Antibody Fv variants against a bacterial GIY-YIG domain-containing protein

Target, a bacterial GIY-YIG domain-containing protein (possibly one domain of it): MKLLLSFSTKAGTFYIGQSNDGRFHPIYNDESLGSYAKHWQATEDLATNATFSVLHSTTGELLDTSRLGIPEDPSEWERIR

Starting Fv: VH: QVQLQESGPGLVKPSETLSLTCTVSGFSSSFAHWHWVRQAPGKGLEWLGVISYSGTTYYNTPFTSRLTISVDTSKNQFSLKLSSVTAADTAVYYCARMGKNYFDHWGQGTLVTVSS VL: EIVLTQSPDFQSVTPKEKVTITCRASQSVDKSLHWYQQKPDQSPKLLIKHASELVSGIPSRFSGSGSGTDFTLTINSLEAEDAATYYCQQSFRLPLTFGQGTKLEIK

The two are predicted to dock like this:
């Protein structure tokens, strides 16, 4: 998994990564939250709470990611170089 | 498409370890969470714990000293071990998938009886 | 731990009548509450997700409502096949918890 984008929230940092098969993954706490053909589909689903379940790393809360200020637009994410 | 199937011994002696395996078929996903839930005869549903495909676990408080959940990604299997069982651990055991914060797939359940 | 209390524990119901089952959470779970149906010797079946979203393939006579601590499952015009035990379940926080169940029987 190669990390491409990051975005920090009050619940921790989310990433967009690319797997060897070329698909894109929203990532939290080293866990993939889905597999997408385009990276902007991954950012959109994070922003709208449409990924698979997100478990907070320390509290055990199942997060609503639409309330974390995550941008749908990948250009608003930080690029990892 | 996703199907879950529990397997393991139906009879376990008191003080021994209950051991079950859940086999996942159809397709598997690294972004689902895999749970164990049980139901004593005539009683309600009781959540036991969860494992992610990466092996991160969370156990319900009464079971933290006795429960181990593990995953074998090469076999698309996850398993449950419950040590030091008593008659109170007699139940139907279910494995279940949680994708979007609800259980969207359940195994058929397997009865485990704890008896001499 | 978030305790879910269902009401009633048991109800005997005439076909075609409206049935209402409630679930009260000990603290807010927002909309992270789901309803399952379980028939004898079967695994639970999801009916309603996120308090009010009807699952594909579930008859439209089932509906859910509520947010926060007070939730309702409604069966409009009960059918004989609806005889079952119904559970609410919260997914706001681990440990996950279920209500104690509501058994519906047909008169």
């Amino acid at each position: 998994m190669k990390l491409l984008l990051s975005f920090s929230t009050k619940a921790g940092t989310f990433y967009i990564g690319q797997s060897n098969d070329g698909r894109f993954h929203p990532i939290y706490n080293d866990e993939s939250l889905g597999s997408y053909a385009k990276h902007w589909q991954a950012t959109e689903d994070l922003a709208t709470n449409a990924t698979f379940s997100v478990l907070h790393s320390t509290t055990g809360e199942l997060l609503d990611t639409s309330r974390l200020g995550i941008p749908e637009d990948p250009s608003e994410w930080e690029r990892i170089r | 498409q996703v199907q879950l199937q529990e397997s393991g011994p139906g009879l376990v002696k008191p003080s021994e370890t209950l051991s079950l395996t859940c086999t996942v078929s159809g397709f598997s996903s690294s972004f689902a969470h895999w749970h164990w839930v049980r139901q004593a005869p005539g009683k309600g549903l009781e959540w036991l714990g969860v494992i992610s495909y990466s092996g991160t676990t969370y156990y319900n408080t009464p079971f933290t000293s006795r429960l181990t959940i593990s995953v074998d990604t090469s076999k698309n299997q996850f398993s449950l071990k419950l040590s030091s069982v008593t008659a109170a651990d007699t139940a139907v055991y279910y494995c279940a998938r949680m994708g979007k914060n609800y259980f969207d797939h359940w195994g058929q359940g397997t009865l485990v009886t704890v008896s001499s | 731990e978030i305790v879910l209390t269902q009401s009633p524990d048991f109800q005997s119901v005439t076909p075609k009548e409206k049935v209402t089952i409630t679930c009260r959470a000990s603290q807010s779970v927002d909309k992270s509450l789901h309803w399952y149906q379980q028939k004898p010797d079967q695994s639970p079946k999801l009916l309603i997700k996120h308090a009010s979203e009807l699952v594909s393939g579930i008859p439209s006579r089932f509906s859910g409502s509520g947010s926060g601590t007070d939730f309702t499952l409604t069966i409009n015009s009960l059918e004989a096949e609806d005889a079952a035990t119904y559970y609410c379940q919260q997914s706001f926080r681990l440990p996950l918890t279920f209500g104690q169940g509501t058994k519906l029987e047909i008169k």

The site is mostly loops, around target residues 30–35 and 49–63. Heavy-chain Phe31 in CDR-H1 lies against target Ser32 to Ser35 and Phe52, while CDR-H2 hydrogen-bonds to target Glu31 and CDR-H3 to target Ser53. Light-chain Leu94 in CDR-L3 pairs backbones with target Gly60. Numbering runs sequentially along each chain, without an antibody scheme. All structures and effects on binding here are computed, not measured.

Step 1 is heavy-chain p.Ser52Tyr / light-chain p.Arg93Leu, and predicted affinity is about flat. In CDR-H2, the tyrosine trades serine's hydrogen bond to target Glu31 for packing against target Glu31 and Leu55. In CDR-L3, leucine rests on target Gly60 and Glu61, which arginine only grazes. Gains and losses may cancel, and the start remains the working design.

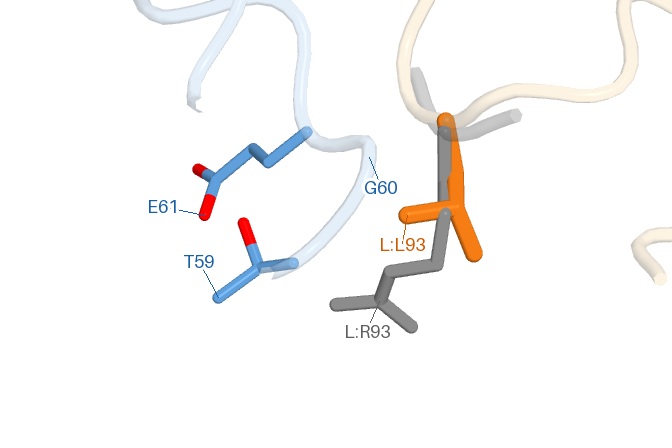
Light-chain p.Arg93Leu, with the old side chain gray, the new one orange, and target Thr59, Gly60 and Glu61 blue. Dashes in these pictures mark polar contacts in a single prediction; a bond that most other predictions lack is treated as absent in the text.

In step 2, the heavy-chain p.Tyr58Trp / light-chain p.Asp30Thr form is predicted to grip the target far more tightly. The CDR-H2 tyrosine has no stable contact, whereas the larger indole reaches target Thr58 and Gly60. The CDR-L1 edit gives up a salt bridge to target Arg67. The new packing is the likelier source of the gain, though this step does not separate the edits. Both enter the working design.

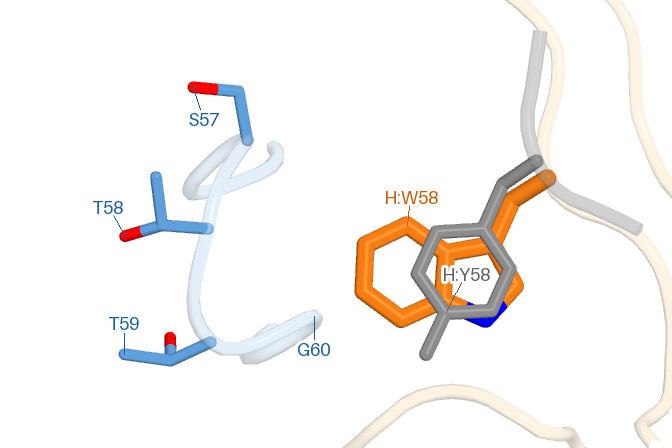
Heavy-chain p.Tyr58Trp beside target Ser57 to Gly60.

Step 3 puts heavy-chain p.Phe31Lys / p.Asn101Trp in the binder and greatly weakens predicted binding. In the working design, the phenylalanine touches target His25, Ser32 to Ser35 and Phe52, while the CDR-H3 asparagine hydrogen-bonds to target Ser53 and meets target Leu62. The variant cannot be placed reliably, so its contacts offer no explanation. Neither edit is kept.

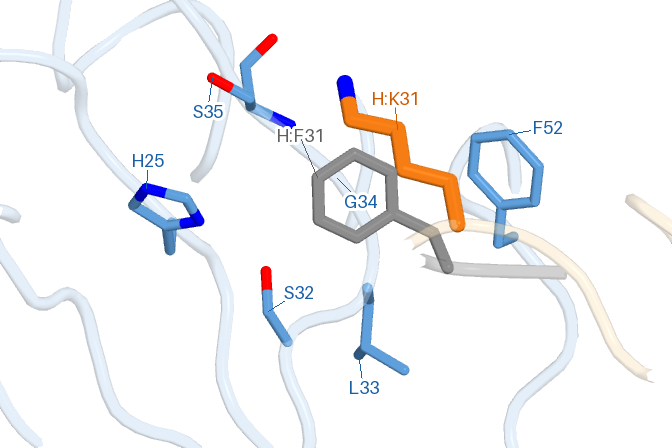
Heavy-chain p.Phe31Lys, laid onto the earlier design's pose, with target His25, Ser32 to Ser35 and Phe52.

Under the step 4 variant, heavy-chain p.Phe31Ile / light-chain p.Thr30Leu, the interaction is expected to be strongly disfavored. Isoleucine only brushes target Ser32 and Phe52, and light-chain position 30 stays at the fringe of target Arg67. Hydrogen bonds to target Glu31 and Asn49 also disappear elsewhere. Losing the ring's broad face is the probable cause, and both edits are dropped.

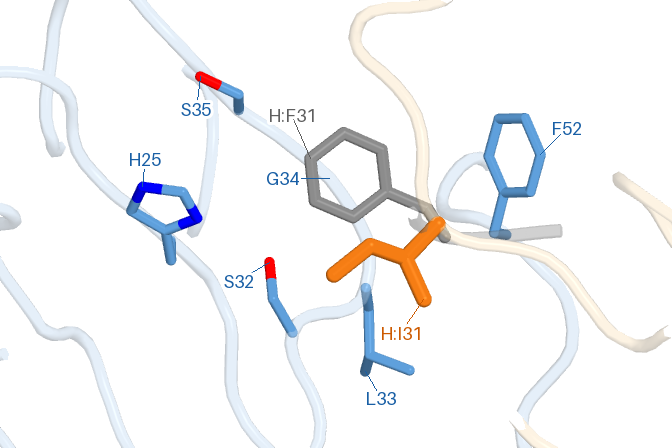
Heavy-chain p.Phe31Ile with target His25, Ser32 to Ser35 and Phe52.

Step 5, heavy-chain p.Ser52Thr, is computed to be favorable for binding. Threonine keeps the hydrogen bond to target Glu31 and adds a methyl group. The contacts do not explain the gain: none is added, and heavy-chain Ala32 and Thr56 each lose an interaction. The branched side chain may steady the hydroxyl's position. The edit joins the working design.

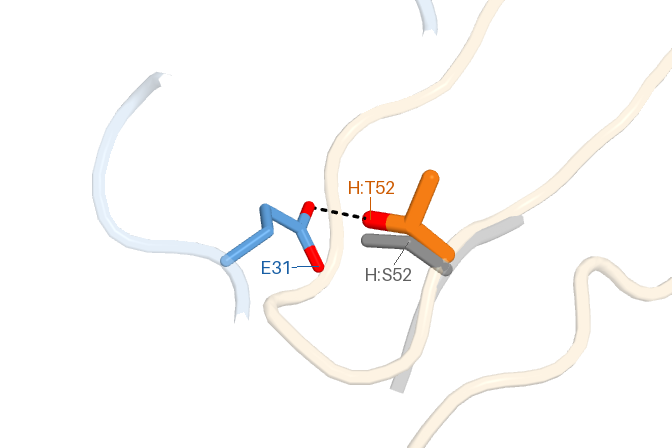
Heavy-chain p.Ser52Thr next to target Glu31.

Step 6 is heavy-chain p.Thr52Lys / p.Trp58His, and predicted affinity goes down. Lysine forms a salt bridge with target Glu31 in place of the hydrogen bond. Histidine meets target Leu55 but leaves target Ser57 to Gly60, which tryptophan covers. The new charge pair apparently cannot offset what is lost, and the working design stands.

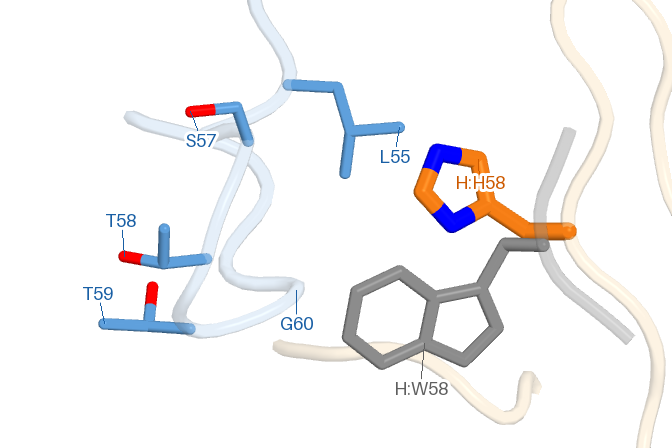
Heavy-chain p.Trp58His with target Leu55 and Ser57 to Gly60.

In step 7, the heavy-chain p.Trp58Phe form is modelled as gripping less tightly. Phenylalanine touches target Leu55 and Ser57 but no longer Thr58 to Gly60. This lone edit suggests that aromatic character is not enough, and that the indole's reach along the loop matters. Tryptophan stays.

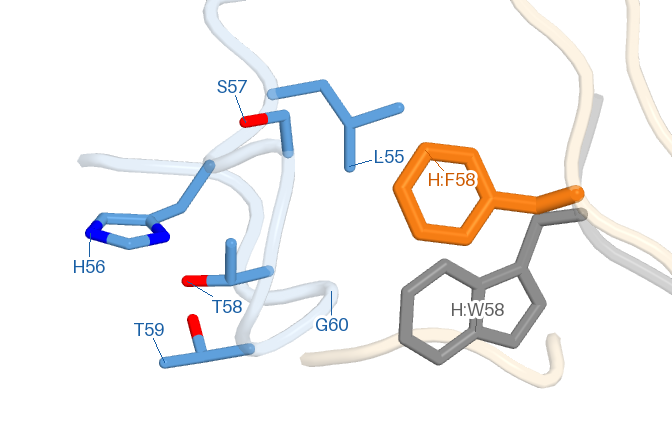
Heavy-chain p.Trp58Phe beside target Leu55 to Gly60.

Step 8 places heavy-chain p.Phe31Val in the binder and sharply weakens computed binding. Valine retains target Phe52 but loses target His25 and Ser32 to Ser35. It is hydrophobic, yet seems too short to span the patch as a flat ring does. The edit is discarded.

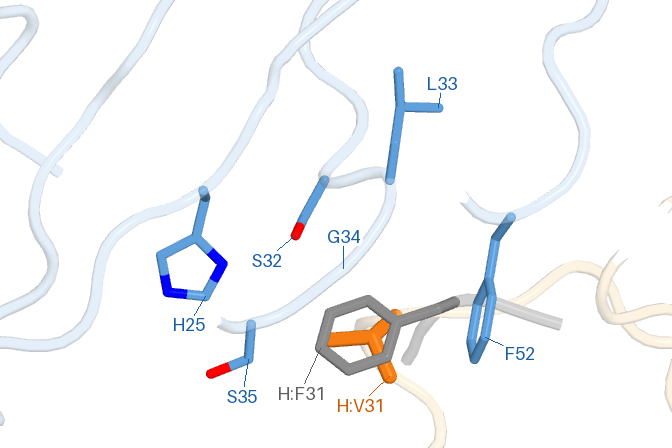
Heavy-chain p.Phe31Val with target His25, Ser32 to Ser35 and Phe52.

Under the step 9 variant, light-chain p.Thr30Ser, the interaction is expected to be essentially unaffected. Threonine has no lasting contact in this working design and serine only skims target Arg67, so little appears to be at stake. Threonine is retained.

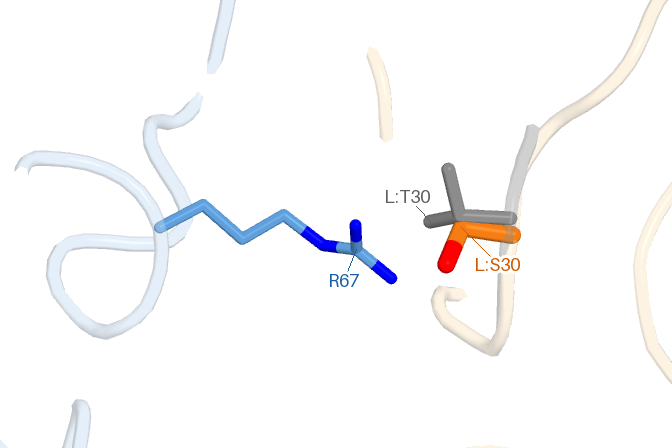
Light-chain p.Thr30Ser near target Arg67.

Step 10, heavy-chain p.Phe31Met / light-chain p.Leu94Asn, is predicted to be highly unfavorable for binding. Flexible methionine holds only target Gly34 and Phe52 from the ring's patch. Asparagine hydrogen-bonds to the backbone of target Gly60, but leucine's backbone pairing and its packing against target Leu55 and Gly60 are gone. Either edit could contribute, and neither is kept.

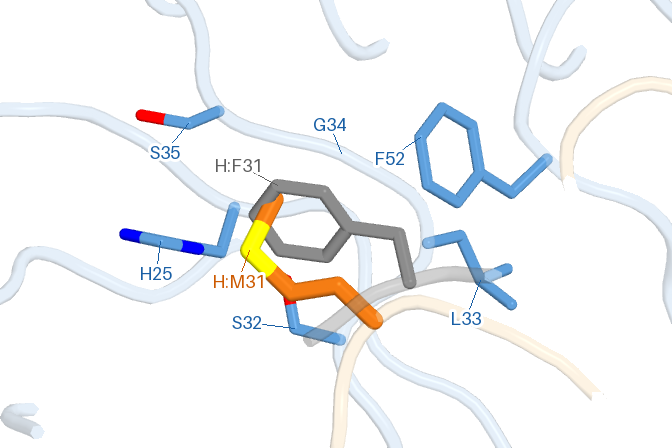
Heavy-chain p.Phe31Met with target His25, Ser32 to Ser35 and Phe52.

Step 11 is heavy-chain p.Lys100Arg / light-chain p.Phe92Lys, and predicted affinity falls. The CDR-H3 lysine lies along target Asn49, Thr51 and Phe52, hydrogen-bonding to Asn49 and the Thr51 backbone. Arginine, despite sharing its charge, meets only target Ala50. The new light-chain lysine keeps the backbone bond to target Leu62 and gains a salt bridge to target Glu61, but light-chain Arg93 loses its own. That exchange probably leaves the CDR-H3 loss unpaid, and both edits are dropped.

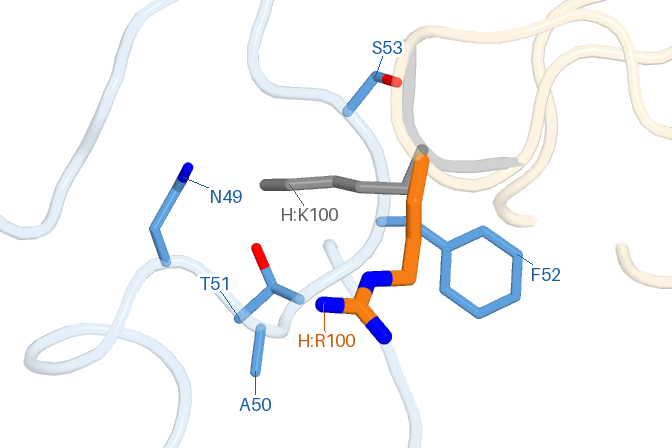
Heavy-chain p.Lys100Arg beside target Asn49 to Ser53.

In step 12, the heavy-chain p.Tyr53Ser / light-chain p.Ser91Val form is predicted to grip more tightly. The CDR-H2 tyrosine hardly engages target Glu31, whereas serine sits against it and hydrogen-bonds through both backbone and side chain. Heavy-chain His33 gains a bond to that glutamate as heavy-chain Thr52 and Ser54 lose theirs. Light-chain position 91 remains at the margin of target Leu62. A better arrangement around the carboxylate is plausible, though the valine's share is not isolated. Both edits enter the working design.

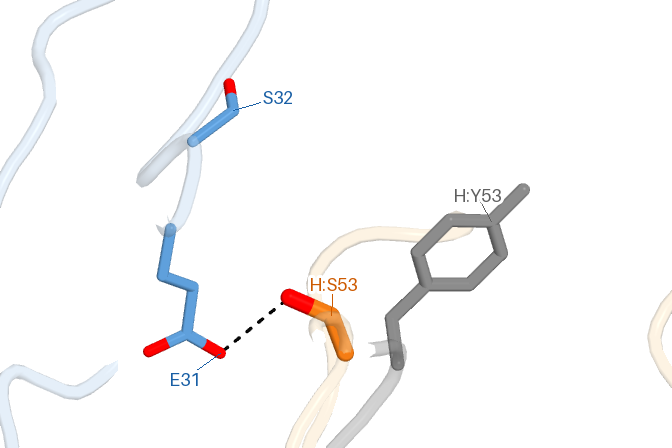
Heavy-chain p.Tyr53Ser with target Glu31 and Ser32.

Step 13 puts heavy-chain p.Phe31Tyr in the binder and leaves predicted binding about as it is. Tyrosine keeps target Ser32, Gly34, Ser35 and Phe52, losing only target His25. The ring appears to do the work, with no evident benefit from the hydroxyl. Phenylalanine stays.

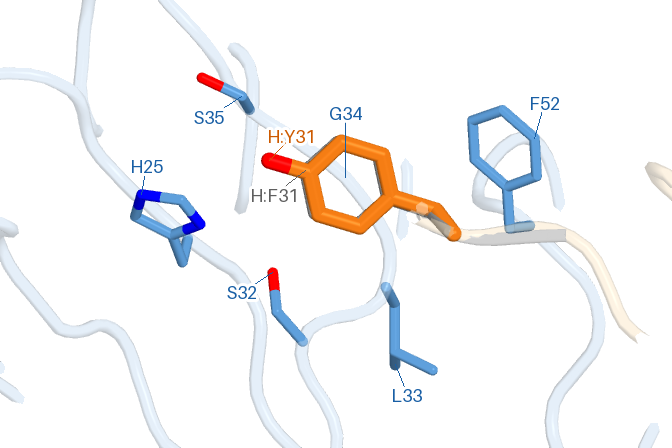
Heavy-chain p.Phe31Tyr with target His25, Ser32 to Ser35 and Phe52.

Under the step 14 variant, heavy-chain p.Trp58Asn, the interaction is expected to be disfavored. Tryptophan rests on target Thr58 and Gly60, while the small, polar asparagine finds no consistent partner. This again points to a need for a large ring, and the edit is dropped.

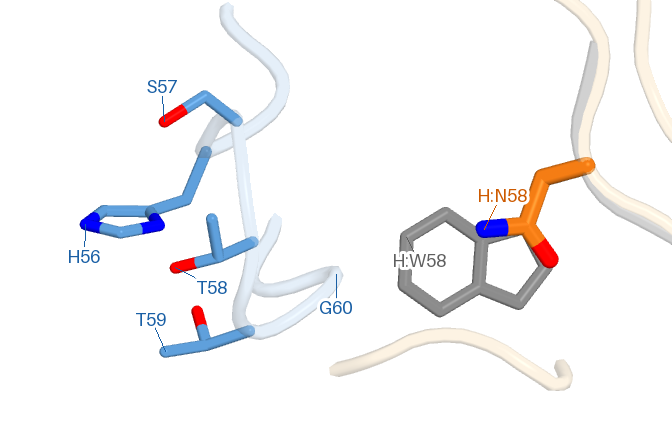
Heavy-chain p.Trp58Asn beside target His56 to Gly60.

Step 15, heavy-chain p.Ser54His / p.Lys100Ser, is computed to be unfavorable for binding. Histidine touches target Glu31 as its predecessor does. Serine at heavy-chain position 100 keeps the bond to the target Thr51 backbone, but loses the bond to target Asn49 and all of lysine's packing. The shortening is the likelier cost, despite new contacts elsewhere with target Ser57 and Leu63. Neither edit is kept.

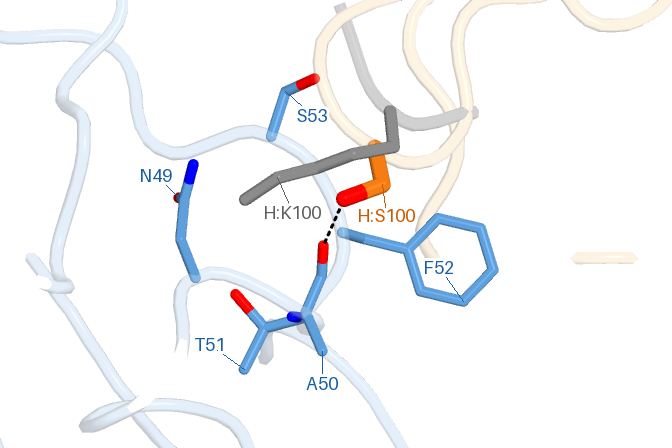
Heavy-chain p.Lys100Ser beside target Asn49 to Ser53.

Step 16 is heavy-chain p.Ser30Asn / p.Phe31Tyr, and predicted affinity is roughly level. Neither residue at heavy-chain position 30 settles against the target. Tyrosine covers much the same patch as phenylalanine, gaining target Leu33 and losing target His25, which again suggests that either ring serves. The working design is unchanged.

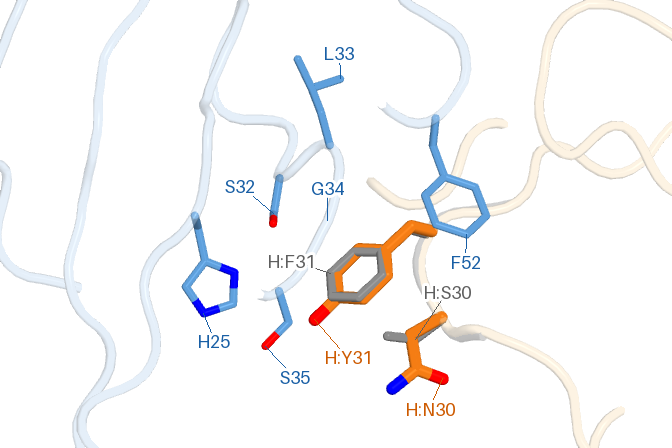
Heavy-chain p.Ser30Asn / p.Phe31Tyr with target His25, Ser32 to Ser35 and Phe52.

In step 17, the heavy-chain p.Met98Phe / p.Lys100His form is modelled as gripping less tightly. In CDR-H3, phenylalanine preserves methionine's contact with target Leu62 and adds target Ser53. Histidine holds target Thr51 and Phe52 but misses target Asn49. Every replacement of this lysine shares that loss, making it a likely cause, although each comes with a second edit. Both edits are dropped.

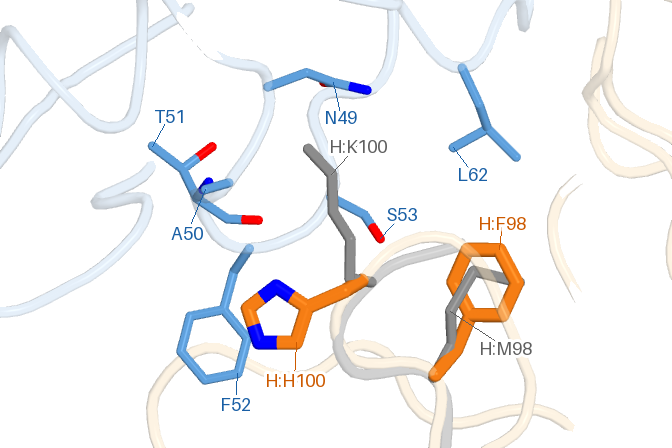
Heavy-chain p.Met98Phe / p.Lys100His with target Asn49 to Ser53 and Leu62.

The best design overall is the working design from step 12, predicted to bind far better than the start. It carries heavy-chain p.Ser52Thr / p.Tyr53Ser / p.Tyr58Trp and light-chain p.Asp30Thr / p.Ser91Val.

Final Fv: VH: QVQLQESGPGLVKPSETLSLTCTVSGFSSSFAHWHWVRQAPGKGLEWLGVITSSGTTWYNTPFTSRLTISVDTSKNQFSLKLSSVTAADTAVYYCARMGKNYFDHWGQGTLVTVSS VL: EIVLTQSPDFQSVTPKEKVTITCRASQSVTKSLHWYQQKPDQSPKLLIKHASELVSGIPSRFSGSGSGTDFTLTINSLEAEDAATYYCQQVFRLPLTFGQGTKLEIK

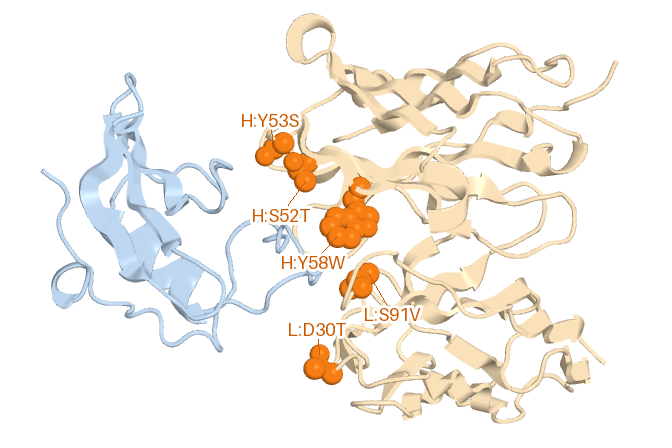
The whole final complex, with the target pale blue, the binder pale orange, and side chains that differ from the start as orange spheres.

Against this target, the predictions favor broad aromatic faces on the loops. Heavy-chain position 31 does best with phenylalanine or tyrosine across target Ser32 to Ser35 and Phe52, and heavy-chain position 58 with tryptophan against target Thr58 and Gly60. Near target Glu31 they favor small hydroxyl side chains: heavy-chain Thr52 and, on the evidence of a paired edit, heavy-chain Ser53.

The favored designs also retain heavy-chain Lys100 reaching target Asn49, heavy-chain Gly99 and Asn101 hydrogen-bonding to target Ser53, and light-chain Phe92 to Leu94 running along target Gly60 to Leu62, though none of these is tested alone. Position 30 on either chain appears tolerant of small polar residues.

The predictions argue against non-aromatic residues at heavy-chain position 31, smaller side chains at heavy-chain position 58 and, less certainly, replacing heavy-chain Lys100. They also discourage giving up established packing while adding a salt bridge to target Glu31 or Glu61, since both variants that do so are predicted to bind less well.